Tuning an antibody against the lineage-specific thermal regulator protein

A leucine at the end of a helix stood out in this site on the lineage-specific thermal regulator protein. The starting antibody Fv gathered its heavy chain (HC) loops around that side chain, while its light chain (LC) faced a pair of arginines.

Target sequence: MRQTPPRKPDALQGTLDLLVLKTLSLGPEHGYGIAAHVQRASDDLLRMEEGSLYPALHRMEQAGWITASWQITDNNRRARVYRLARAGHKRLSDEQARWDRLADGVGRVMRFA

Starting Fv: VH: QVQLQESGPGLVKPSETLSLTCTVSGFSVNEYLWHWVRQAPGKGLEWLGVITTSGSTLYNTPFTSRLTISVDTSKNQFSLKLSSVTAADTAVYYCARLPFYEENHWGQGTLVTVSS VL: EIVLTQSPDFQSVTPKEKVTITCRASQSIDDYLHWYQQKPDQSPKLLIKHADELESGIPSRFSGSGSGTDFTLTINSLEAEDAATYYCQQYDDITYTFGQGTKLEIK

This is the structural model for those sequences.
């Protein structure tokens, strides 16, 4: 019986929203573009699977943090393009601050090893 | 610190292709969305288009048949080509990073004149 | 396509006065609008983002207001250095557009 190789870690639940909101703070992007950016910017340490990403996009759209529209891209295909709403930008700022405090706190504890 | 610098010929003949390059320093060109904006002498700002981090492009409608924006990651540059130019394409051309919720960055602009 | 129409095209103003510049959108753009200042031979400079948020480093005499289709840039107590051309810009559609500009001169 052959074991499959380990998969790359998914983004942790609770940080997925932060990563999506941060990506969209750069400008509008389609869903696979968001996933590609997170993987590239993290030097392949993080990835978003479609099974996690698209439900999160739907949830954030319902919360009013992002908006979406259908656009025709340069290859004459339609793509659903997302952009950061003002409420999403406020959410990003709040979550970045909480993340920074958490990371600092964890780091202090880890140094007592 | 992010810096953007346009470069290219300042004079282009009618019917030929206008070609400009923006050199990016301070960030990797594949980490952001990049815009081109132009301004005809004495006129207002005109957005030309954007290239996303995935390489998709979105162009202002009048330019869809003539405009190409591309990225060269090995040189940390992005580029503009505008084909079939006329005197109406004489303008100062800006490259820019224009996120709505973050700091903007603009190049200093380069004048391109279309003339025989 | 979203068209932004600014008023006035040109205004000659006295220092210390309050100046109001308007921008009207051809359809509702909620509050997805920025204001820029451009001095001669310079790149545009972001002043107000998201209709009413002052950009870092911009003097508090500048303010923005509005939503939907009607937006206003206000300069309280104009200074000589404020002589420039001002543009509104929308991002409600993923294609950007700019208003035609408003030039301010100091008397």
């Amino acid at each position: 019986m052959r074991q499959t190789p380990p998969r790359k870690p998914d983004a942790l639940q609770g940080t997925l929203d932060l990563l999506v909101l941060k990506t969209l703070s750069l400008g509008p992007e389609h869903g696979y573009g968001i996933a590609a950016h997170v993987q590239r910017a993290s030097d392949d340490l993080l990835r978003m699977e479609e099974g996690s990403l698209y439900p999160a996009l739907h949830r954030m759209e319902q919360a009013g943090w992002i908006t979406a529209s259908w656009q025709i891209t340069d290859n004459n295909r339609r793509a659903r393009v997302y952009r950061l709403a003002r409420a999403g930008h406020k959410r990003l700022s709040d979550e970045q601050a909480r993340w920074d405090r958490l990371a600092d706190g964890v780091g202090r504890v880890m140094r007592f090893a | 610190q992010v810096q953007l610098q346009e470069s290219g010929p300042g004079l282009v003949k009618p019917s030929e292709t206008l070609s400009l390059t923006c050199t990016v320093s301070g960030f990797s060109v594949n980490e952001y969305l990049w815009h081109w904006v132009r301004q005809a002498p004495g006129k207002g700002l005109e957005w030309l288009g954007v290239i996303t981090t995935s390489g998709s492009t979105l162009y202002n409608t009048p330019f869809t048949s003539r405009l190409t924006i591309s990225v060269d990651t090995s040189k940390n540059q992005f580029s503009l080509k505008l084909s079939s130019v006329t005197a109406a394409d004489t303008a100062v051309y800006y490259c820019a990073r224009l996120p709505f919720y973050e700091e903007n960055h603009w190049g200093q602009g380069t004048l391109v004149t279309v003339s025989s | 396509e979203i068209v932004l129409t600014q008023s006035p095209d040109f205004q000659s103003v006295t220092p210390k006065e309050k100046v109001t510049i308007t921008c009207r959108a051809s359809q509702s753009i909620d509050d997805y609008l920025h204001w820029y200042q451009q001095k001669p031979d310079q790149s545009p400079k972001l002043l107000i983002k998201h209709a009413d948020e002052l950009e870092s480093g911009i003097p508090s005499r500048f303010s923005g207001s509005g939503s939907g289709t009607d937006f206003t840039l206000t300069i309280n107590s104009l200074e000589a250095e404020d002589a420039a051309t001002y543009y509104c810009q929308q991002y409600d559609d993923i294609t950007y557009t700019f208003g035609q500009g408003t030039k301010l001169e100091i008397k």

All structures and binding outcomes here were computed, and none was measured. Numbering is sequential along each chain, and residues without an HC or LC label belong to the target. Each mutant was compared with the parent, the best design up to that point.

1. HC p.Thr53Tyr and p.Ser54Thr came with LC p.Tyr32Lys. In CDR-H2, HC Thr53 had contacted Glu29, His37 and Arg40, and HC Ser54 had hydrogen-bonded to His30; LC Tyr32 had only grazed the target. Predicted affinity was far lower. No reliable complex emerged, though a tyrosine may have been too bulky for the threonine's place.

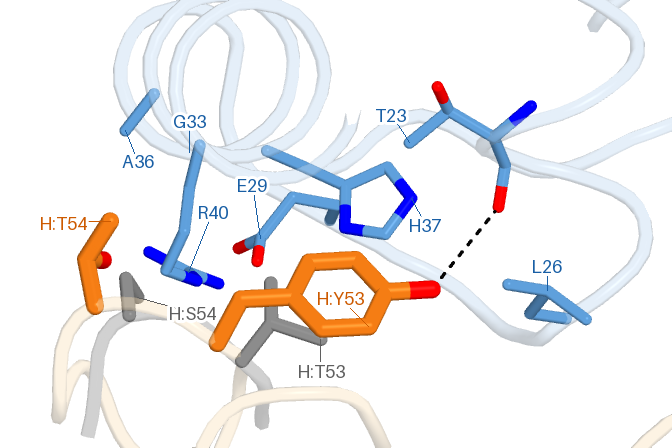
HC p.Thr53Tyr and p.Ser54Thr near Glu29, His37 and Arg40, with old side chains gray, new ones orange and target residues blue. Here and below, any dashes link polar atoms that lie close in one sampled model; only those that persist from model to model count as bonds in the text.

2. HC p.Asn30Glu, p.Glu31Thr and p.Ser54Leu joined LC p.Ile94Glu. The first two positions had made glancing contacts, HC Ser54 had bonded to His30, and LC Ile94 had rested on Pro28 and Gln71. Predicted affinity was lower, and the pose uncertain. Placing a charge against nonpolar Pro28 was one possible cost.

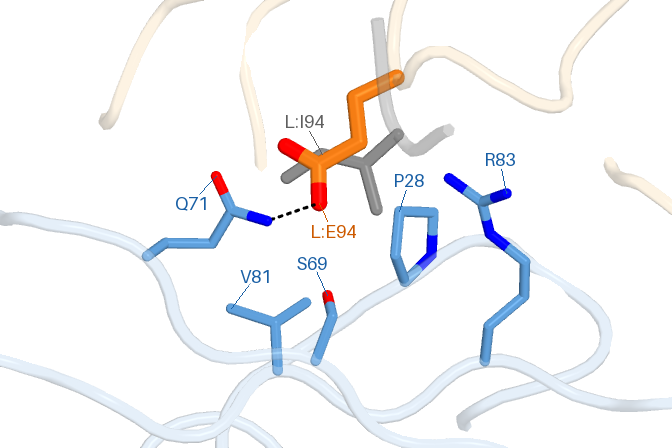
LC p.Ile94Glu near Pro28, Gln71 and Val81.

3. HC p.Glu31Tyr replaced a CDR-H1 glutamate that had brushed Leu26 and His37. Predicted affinity was higher, and this mutant became the parent. The tyrosine lay against His37, Arg40 and Ala41, while HC Phe100 gained contact with Arg83. A broad ring probably covered this helix face better than a carboxylate.

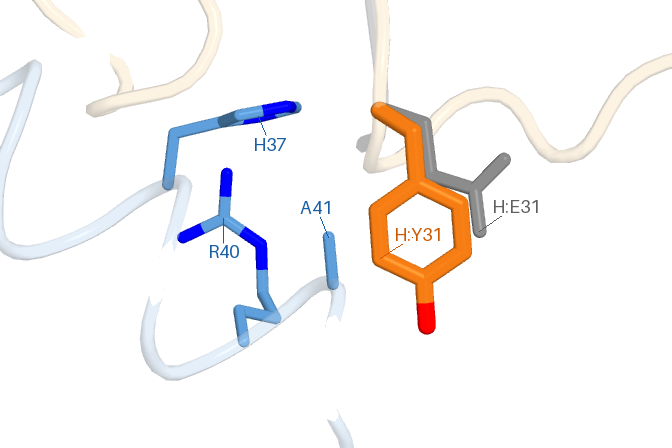
HC p.Glu31Tyr with His37, Arg40 and Ala41.

4. HC p.Asn30Gly, p.Tyr32Trp, p.Leu33Asp and p.Thr52Ile came together. HC Tyr32 and HC Leu33 had covered Leu26, the HC Asn30 backbone had bonded to Arg40, and HC Thr52 to Glu29. The result was far lower predicted affinity, with no dependable structure. An aspartate beside hydrophobic Leu26 was a plausible, unisolated cause.

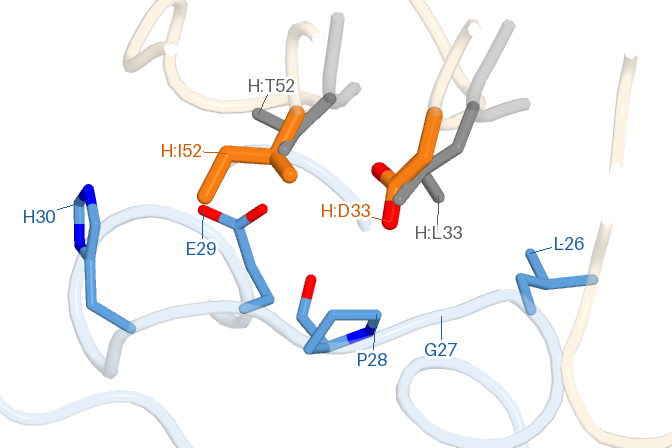
HC p.Leu33Asp and p.Thr52Ile beside Leu26, Gly27 and Glu29.

5. HC p.Ser54Asn was paired with LC p.Glu53Trp. The serine had hydrogen-bonded to Glu29 in this parent, and the glutamate had formed a salt bridge with Arg86. Predicted affinity came out lower. The asparagine made only faint contacts, while the tryptophan leaned on Arg86 and His89, apparently too little to repay the lost polar bonds.

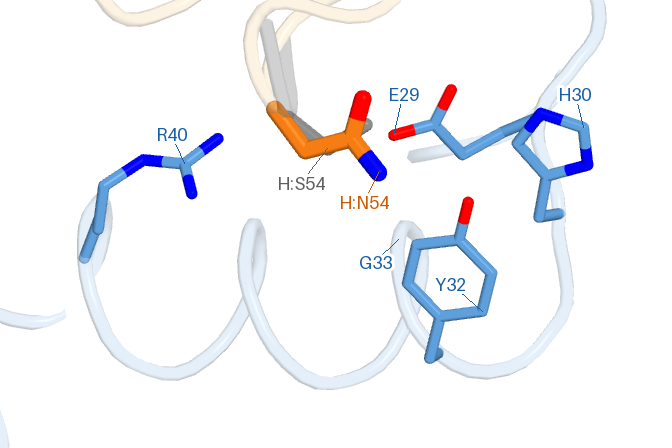
HC p.Ser54Asn near Glu29, His30 and Gly33.

6. HC p.Thr53Pro and p.Pro99Ala changed the threonine bonded to Glu29 and Arg40, and a CDR-H3 proline lying on Leu26. This mutant had lower predicted affinity and could not be placed with confidence. Proline lacks both a hydroxyl and a backbone NH, so it may have unsettled CDR-H2.

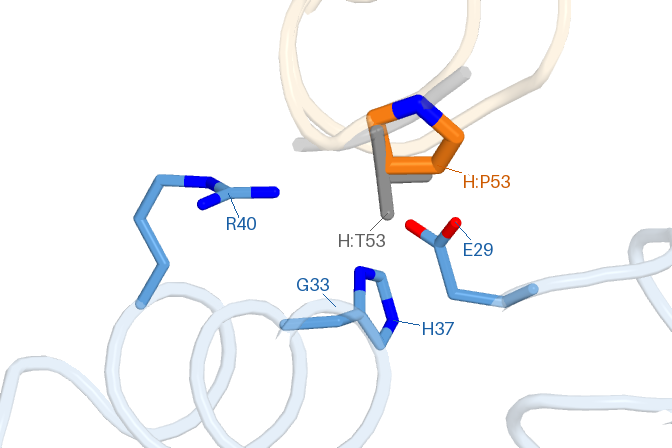
HC p.Thr53Pro with Glu29, His37 and Arg40.

7. LC p.Asp92Tyr replaced a CDR-L3 aspartate that had held Arg83 through a salt bridge and a backbone hydrogen bond. Predicted affinity was essentially unchanged, and the parent stayed. Only the backbone bond survived, suggesting that the charge here added little.

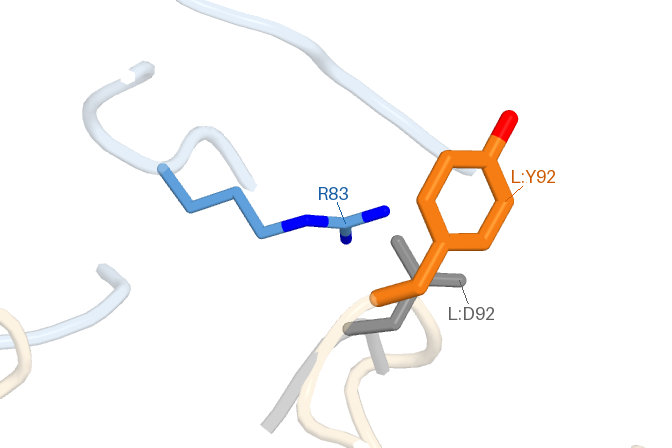
LC p.Asp92Tyr beside Arg83.

8. HC p.Asn30Glu and p.Tyr32Leu accompanied LC p.Ile94Phe. The asparagine's backbone had bonded to Arg40, the tyrosine had covered Leu26, and the isoleucine had touched Pro28, Gln71 and Val81. Higher predicted affinity made this the new parent. HC Leu32 packed against Arg40, and LC Phe94 against His30 and Val81. HC Thr53 reached Leu26 and switched its backbone bond from Arg40 to His37, while HC Ser54 met Gly33. This reseating may have mattered more than any single side chain.

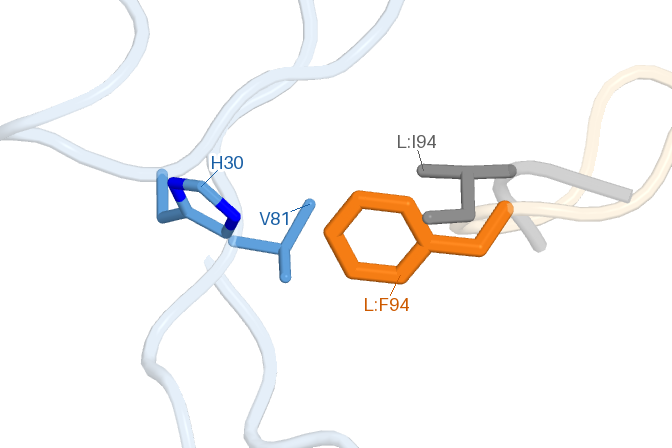
LC p.Ile94Phe with His30 and Val81, the old binder overlaid on the new pose.

9. HC p.Pro99Arg and p.Tyr101Asn were combined with LC p.Asp31Lys and p.Tyr91Phe. HC Pro99 had touched Leu26, and HC Tyr101 had spanned Ser25, Leu84 and His89; LC Asp31 had paired with Arg86, and LC Tyr91 had skimmed Arg83. Predicted affinity was much lower. HC Asn101 missed Leu84, and LC Lys31 put a positive charge beside Arg86, so lost packing and repulsion probably both contributed.

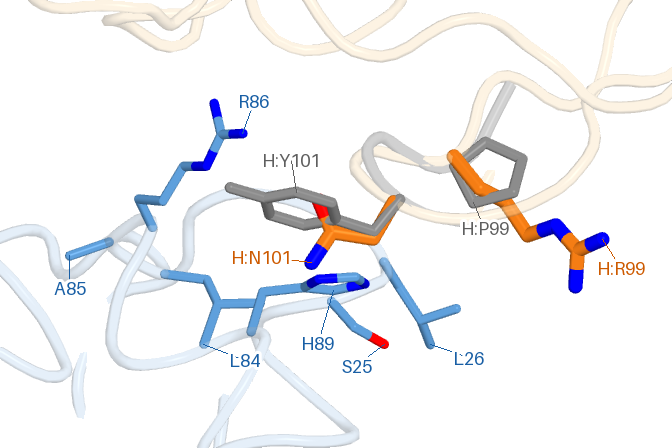
HC p.Tyr101Asn and p.Pro99Arg among Ser25, Leu26, Leu84 and His89.

10. HC p.Leu32Ile and p.Ser54Gly came with LC p.Glu53Met. The leucine had rested on Arg40, the serine had engaged Glu29 and Gly33, and the glutamate had bridged to Arg86. Together they gave far lower predicted affinity. The isoleucine faced Leu26, the glycine kept only a backbone bond to Glu29, and the methionine hardly reached Arg86. Losing polar bonds on both chains likely added up.

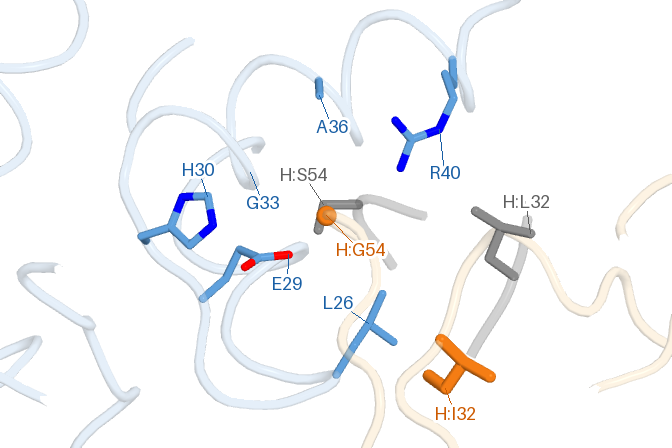
HC p.Ser54Gly and p.Leu32Ile near Leu26, Glu29 and Arg40.

11. HC p.Leu32Tyr and p.Phe100His joined LC p.Tyr96Trp. Beforehand, HC Leu32 had lain on Arg40, HC Phe100 had bonded backbone to backbone with Leu26, and LC Tyr96 had grazed Pro28. Predicted affinity was lower. HC Tyr32 returned to Leu26, HC His100 traded the backbone bond for packing against Pro28 and Arg83, and the tryptophan found no lasting partner. CDR-H2 lost the contacts gained in mutant 8, which may explain part of the drop.

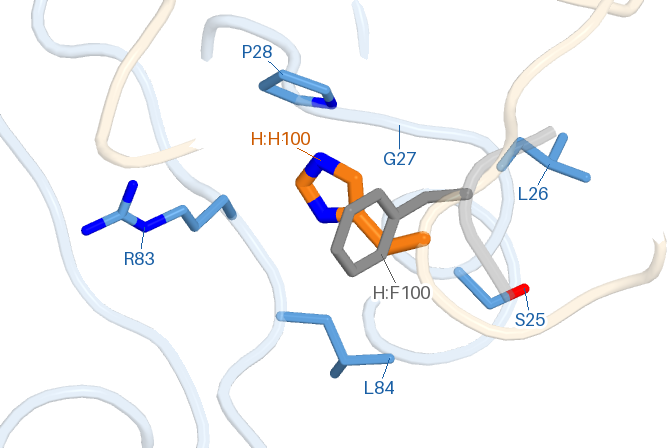
HC p.Phe100His with Leu26, Pro28 and Arg83.

12. HC p.Glu30Arg, p.Leu32Tyr and p.Thr52Ser were tried with LC p.Tyr96Asn. Apart from HC Leu32 on Arg40, the old residues had touched the target only lightly. Predicted affinity ended up far lower. The new arginine sat near the like charge of Arg40, HC Tyr32 went to Leu26, and CDR-H2 shed the same contacts again. The repeat cast suspicion on the tyrosine, without isolating it.

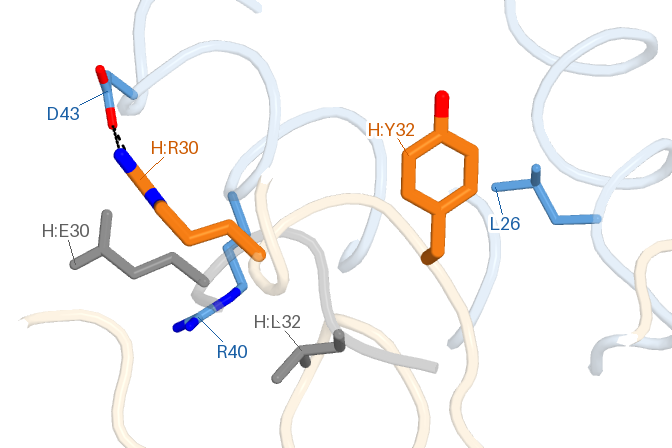
HC p.Glu30Arg and p.Leu32Tyr near Leu26, Arg40 and Asp43.

13. HC p.Arg97Val altered a residue at the base of CDR-H3 that had scarcely reached Leu26. Predicted affinity was lower. The valine made no stable contact, HC Leu32 left Arg40, and HC Thr53 lost its Leu26 packing and His37 bond. The arginine may have worked indirectly, by bracing the loops.

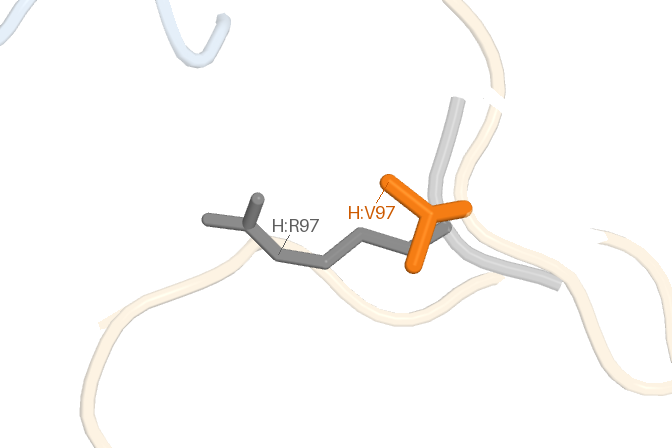
HC p.Arg97Val, with the old binder overlaid on the new pose and no target residue near enough to draw.

14. HC p.Glu102Leu and LC p.Glu53Asp replaced glutamates that had formed salt bridges, the former with Lys22 (alongside a hydrogen bond to Ser25) and the latter with Arg86. Lower predicted affinity followed. Both bridges vanished: leucine carries no charge, and aspartate was presumably too short to reach.

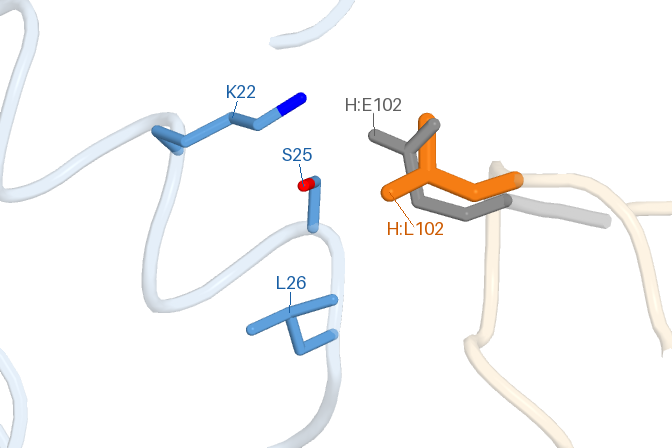
HC p.Glu102Leu with Lys22, Ser25 and Leu26.

15. HC p.Glu30His and p.Phe100Ala changed a glutamate on the fringe of Arg40 and the phenylalanine whose backbone had bonded to Leu26. Predicted affinity held about level, so the parent was kept. The histidine bonded to Asp43 and the Arg40 backbone, and the alanine made backbone bonds with Ser25 and Leu26. The phenyl ring seemed dispensable, although opposing effects could have cancelled.

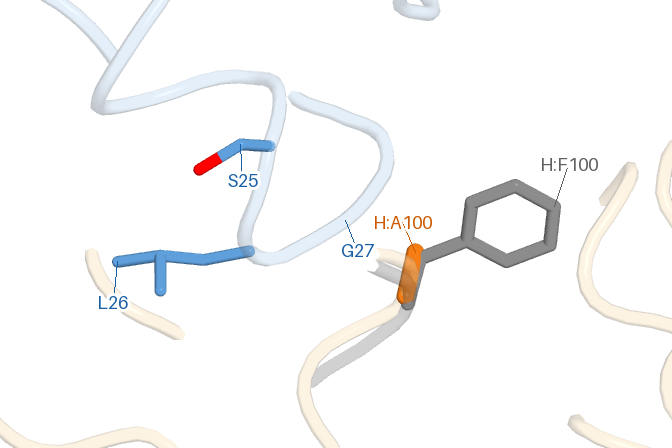
HC p.Phe100Ala beside Ser25, Leu26 and Gly27.

16. HC p.Pro99Ala and p.Phe100Thr came with LC p.Asp92Tyr and p.Asp93Ser. Both HC residues had contacted Leu26; LC Asp92 now sat loosely by Arg83, while LC Asp93 held Gln71 and Arg83. Predicted affinity was higher, and all four substitutions were carried forward. HC Ala99 stayed on Leu26, and HC Thr100 kept its backbone bond, adding a hydrogen bond to the Ser25 backbone and packing against Gly27. LC Tyr92 bonded to Ser69 and lay along Arg83, while LC Ser93 retained Gln71. These gains apparently outweighed the lost Arg83 salt bridge, though the tyrosine alone had been neutral in mutant 7.

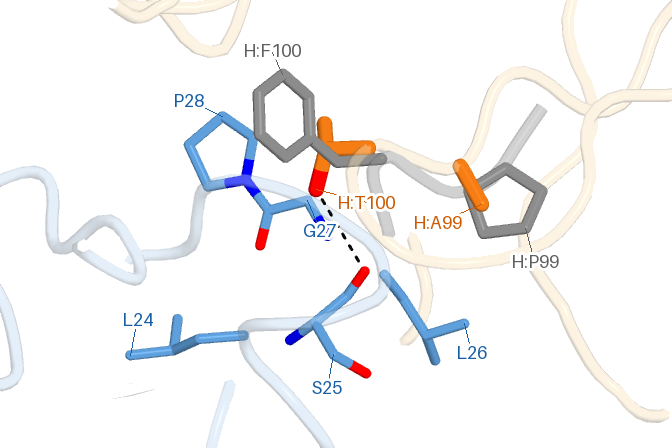
HC p.Phe100Thr and p.Pro99Ala along Ser25, Leu26 and Gly27.

17. LC p.Phe94Ile and p.Thr95Arg altered neighbours in CDR-L3. The phenylalanine had covered Pro28, His30, Ala79 and Val81, whereas the threonine had lacked a steady partner. The pair gave higher predicted affinity and became the parent. LC Ile94 kept Pro28 and bonded through its backbone to Gln71. LC Arg95 reached the Ile72 backbone and formed a salt bridge with Asp74, probably extending the grip along that strand.

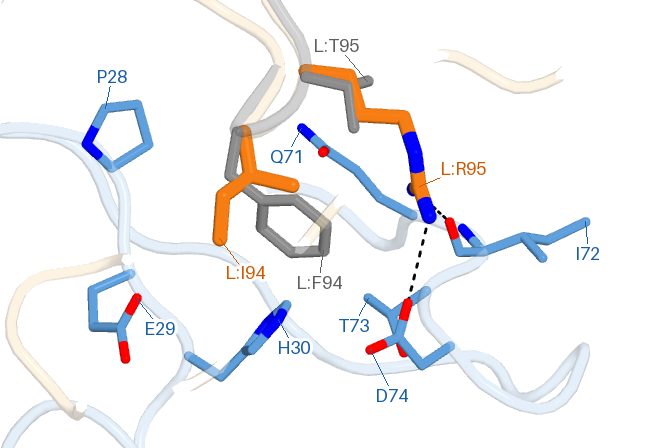
LC p.Phe94Ile and p.Thr95Arg with Pro28, Gln71, Ile72 and Asp74.

18. HC p.Glu30Arg, this time alone, replaced a glutamate whose backbone had bonded to Arg40. Predicted affinity hardly moved, and the substitution was not kept. The arginine bonded to the Arg40 backbone and paired with Asp43, perhaps too exposed to water to gain much. It was therefore unlikely to explain mutant 12 by itself.

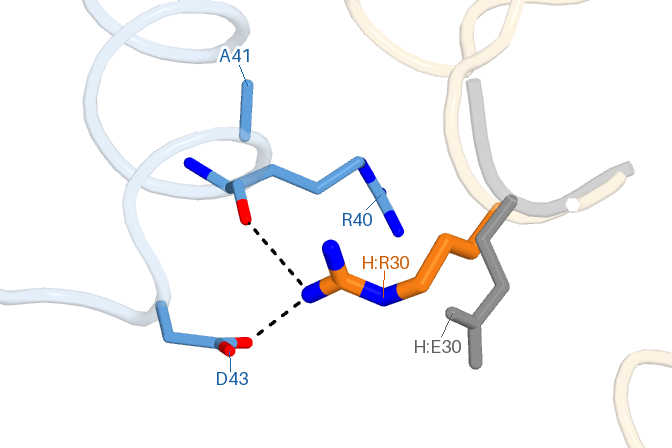
HC p.Glu30Arg near Arg40, Ala41 and Asp43.

Mutant 17 was the best overall, with a confidently modelled interface and far higher predicted affinity than the start.

Final Fv: VH: QVQLQESGPGLVKPSETLSLTCTVSGFSVEYLLWHWVRQAPGKGLEWLGVITTSGSTLYNTPFTSRLTISVDTSKNQFSLKLSSVTAADTAVYYCARLATYEENHWGQGTLVTVSS VL: EIVLTQSPDFQSVTPKEKVTITCRASQSIDDYLHWYQQKPDQSPKLLIKHADELESGIPSRFSGSGSGTDFTLTINSLEAEDAATYYCQQYYSIRYTFGQGTKLEIK

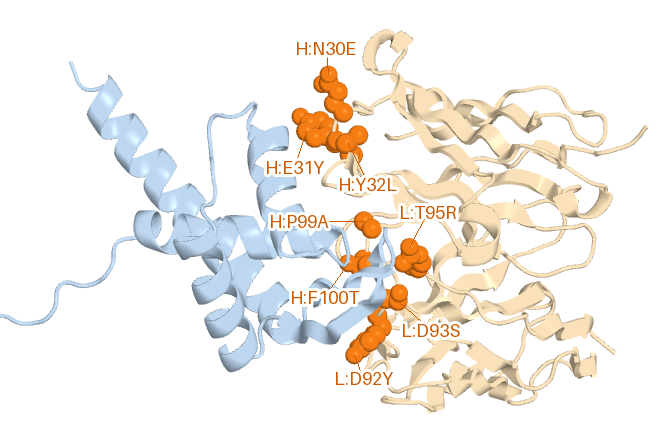
The whole final complex, with the target pale blue, the binder pale orange and side chains that differ from the start as orange spheres.

The predictions favored a binder that surrounded Leu26 with compact, uncharged side chains: HC Leu33, HC Thr53 and HC Ala99. Beside them, HC Thr100 and HC Tyr101 bonded to the target backbone, with the aromatic ring reaching Leu84 and His89. HC Leu32 suited Arg40, and the small hydroxyl of HC Ser54 suited Glu29. Single substitutions also supported HC Tyr31 and HC Arg97, although neither was a main contact in the final model.

Around this centre, the models preferred complementary charges: HC Glu102 for Lys22, LC Arg95 for Asp74, and LC Asp31, LC Asp52 and LC Glu53 near Arg86. LC Tyr92 and LC Ile94 supplied packing against Arg83 and Pro28. The changes to avoid, judged mostly from combined substitutions, were charges at HC 33, HC 99 or LC 94, a lysine facing Arg86, replacements for the hydroxyl residues at HC 53 and HC 54, and shorter or neutral stand-ins for the glutamates at HC 102 and LC 53.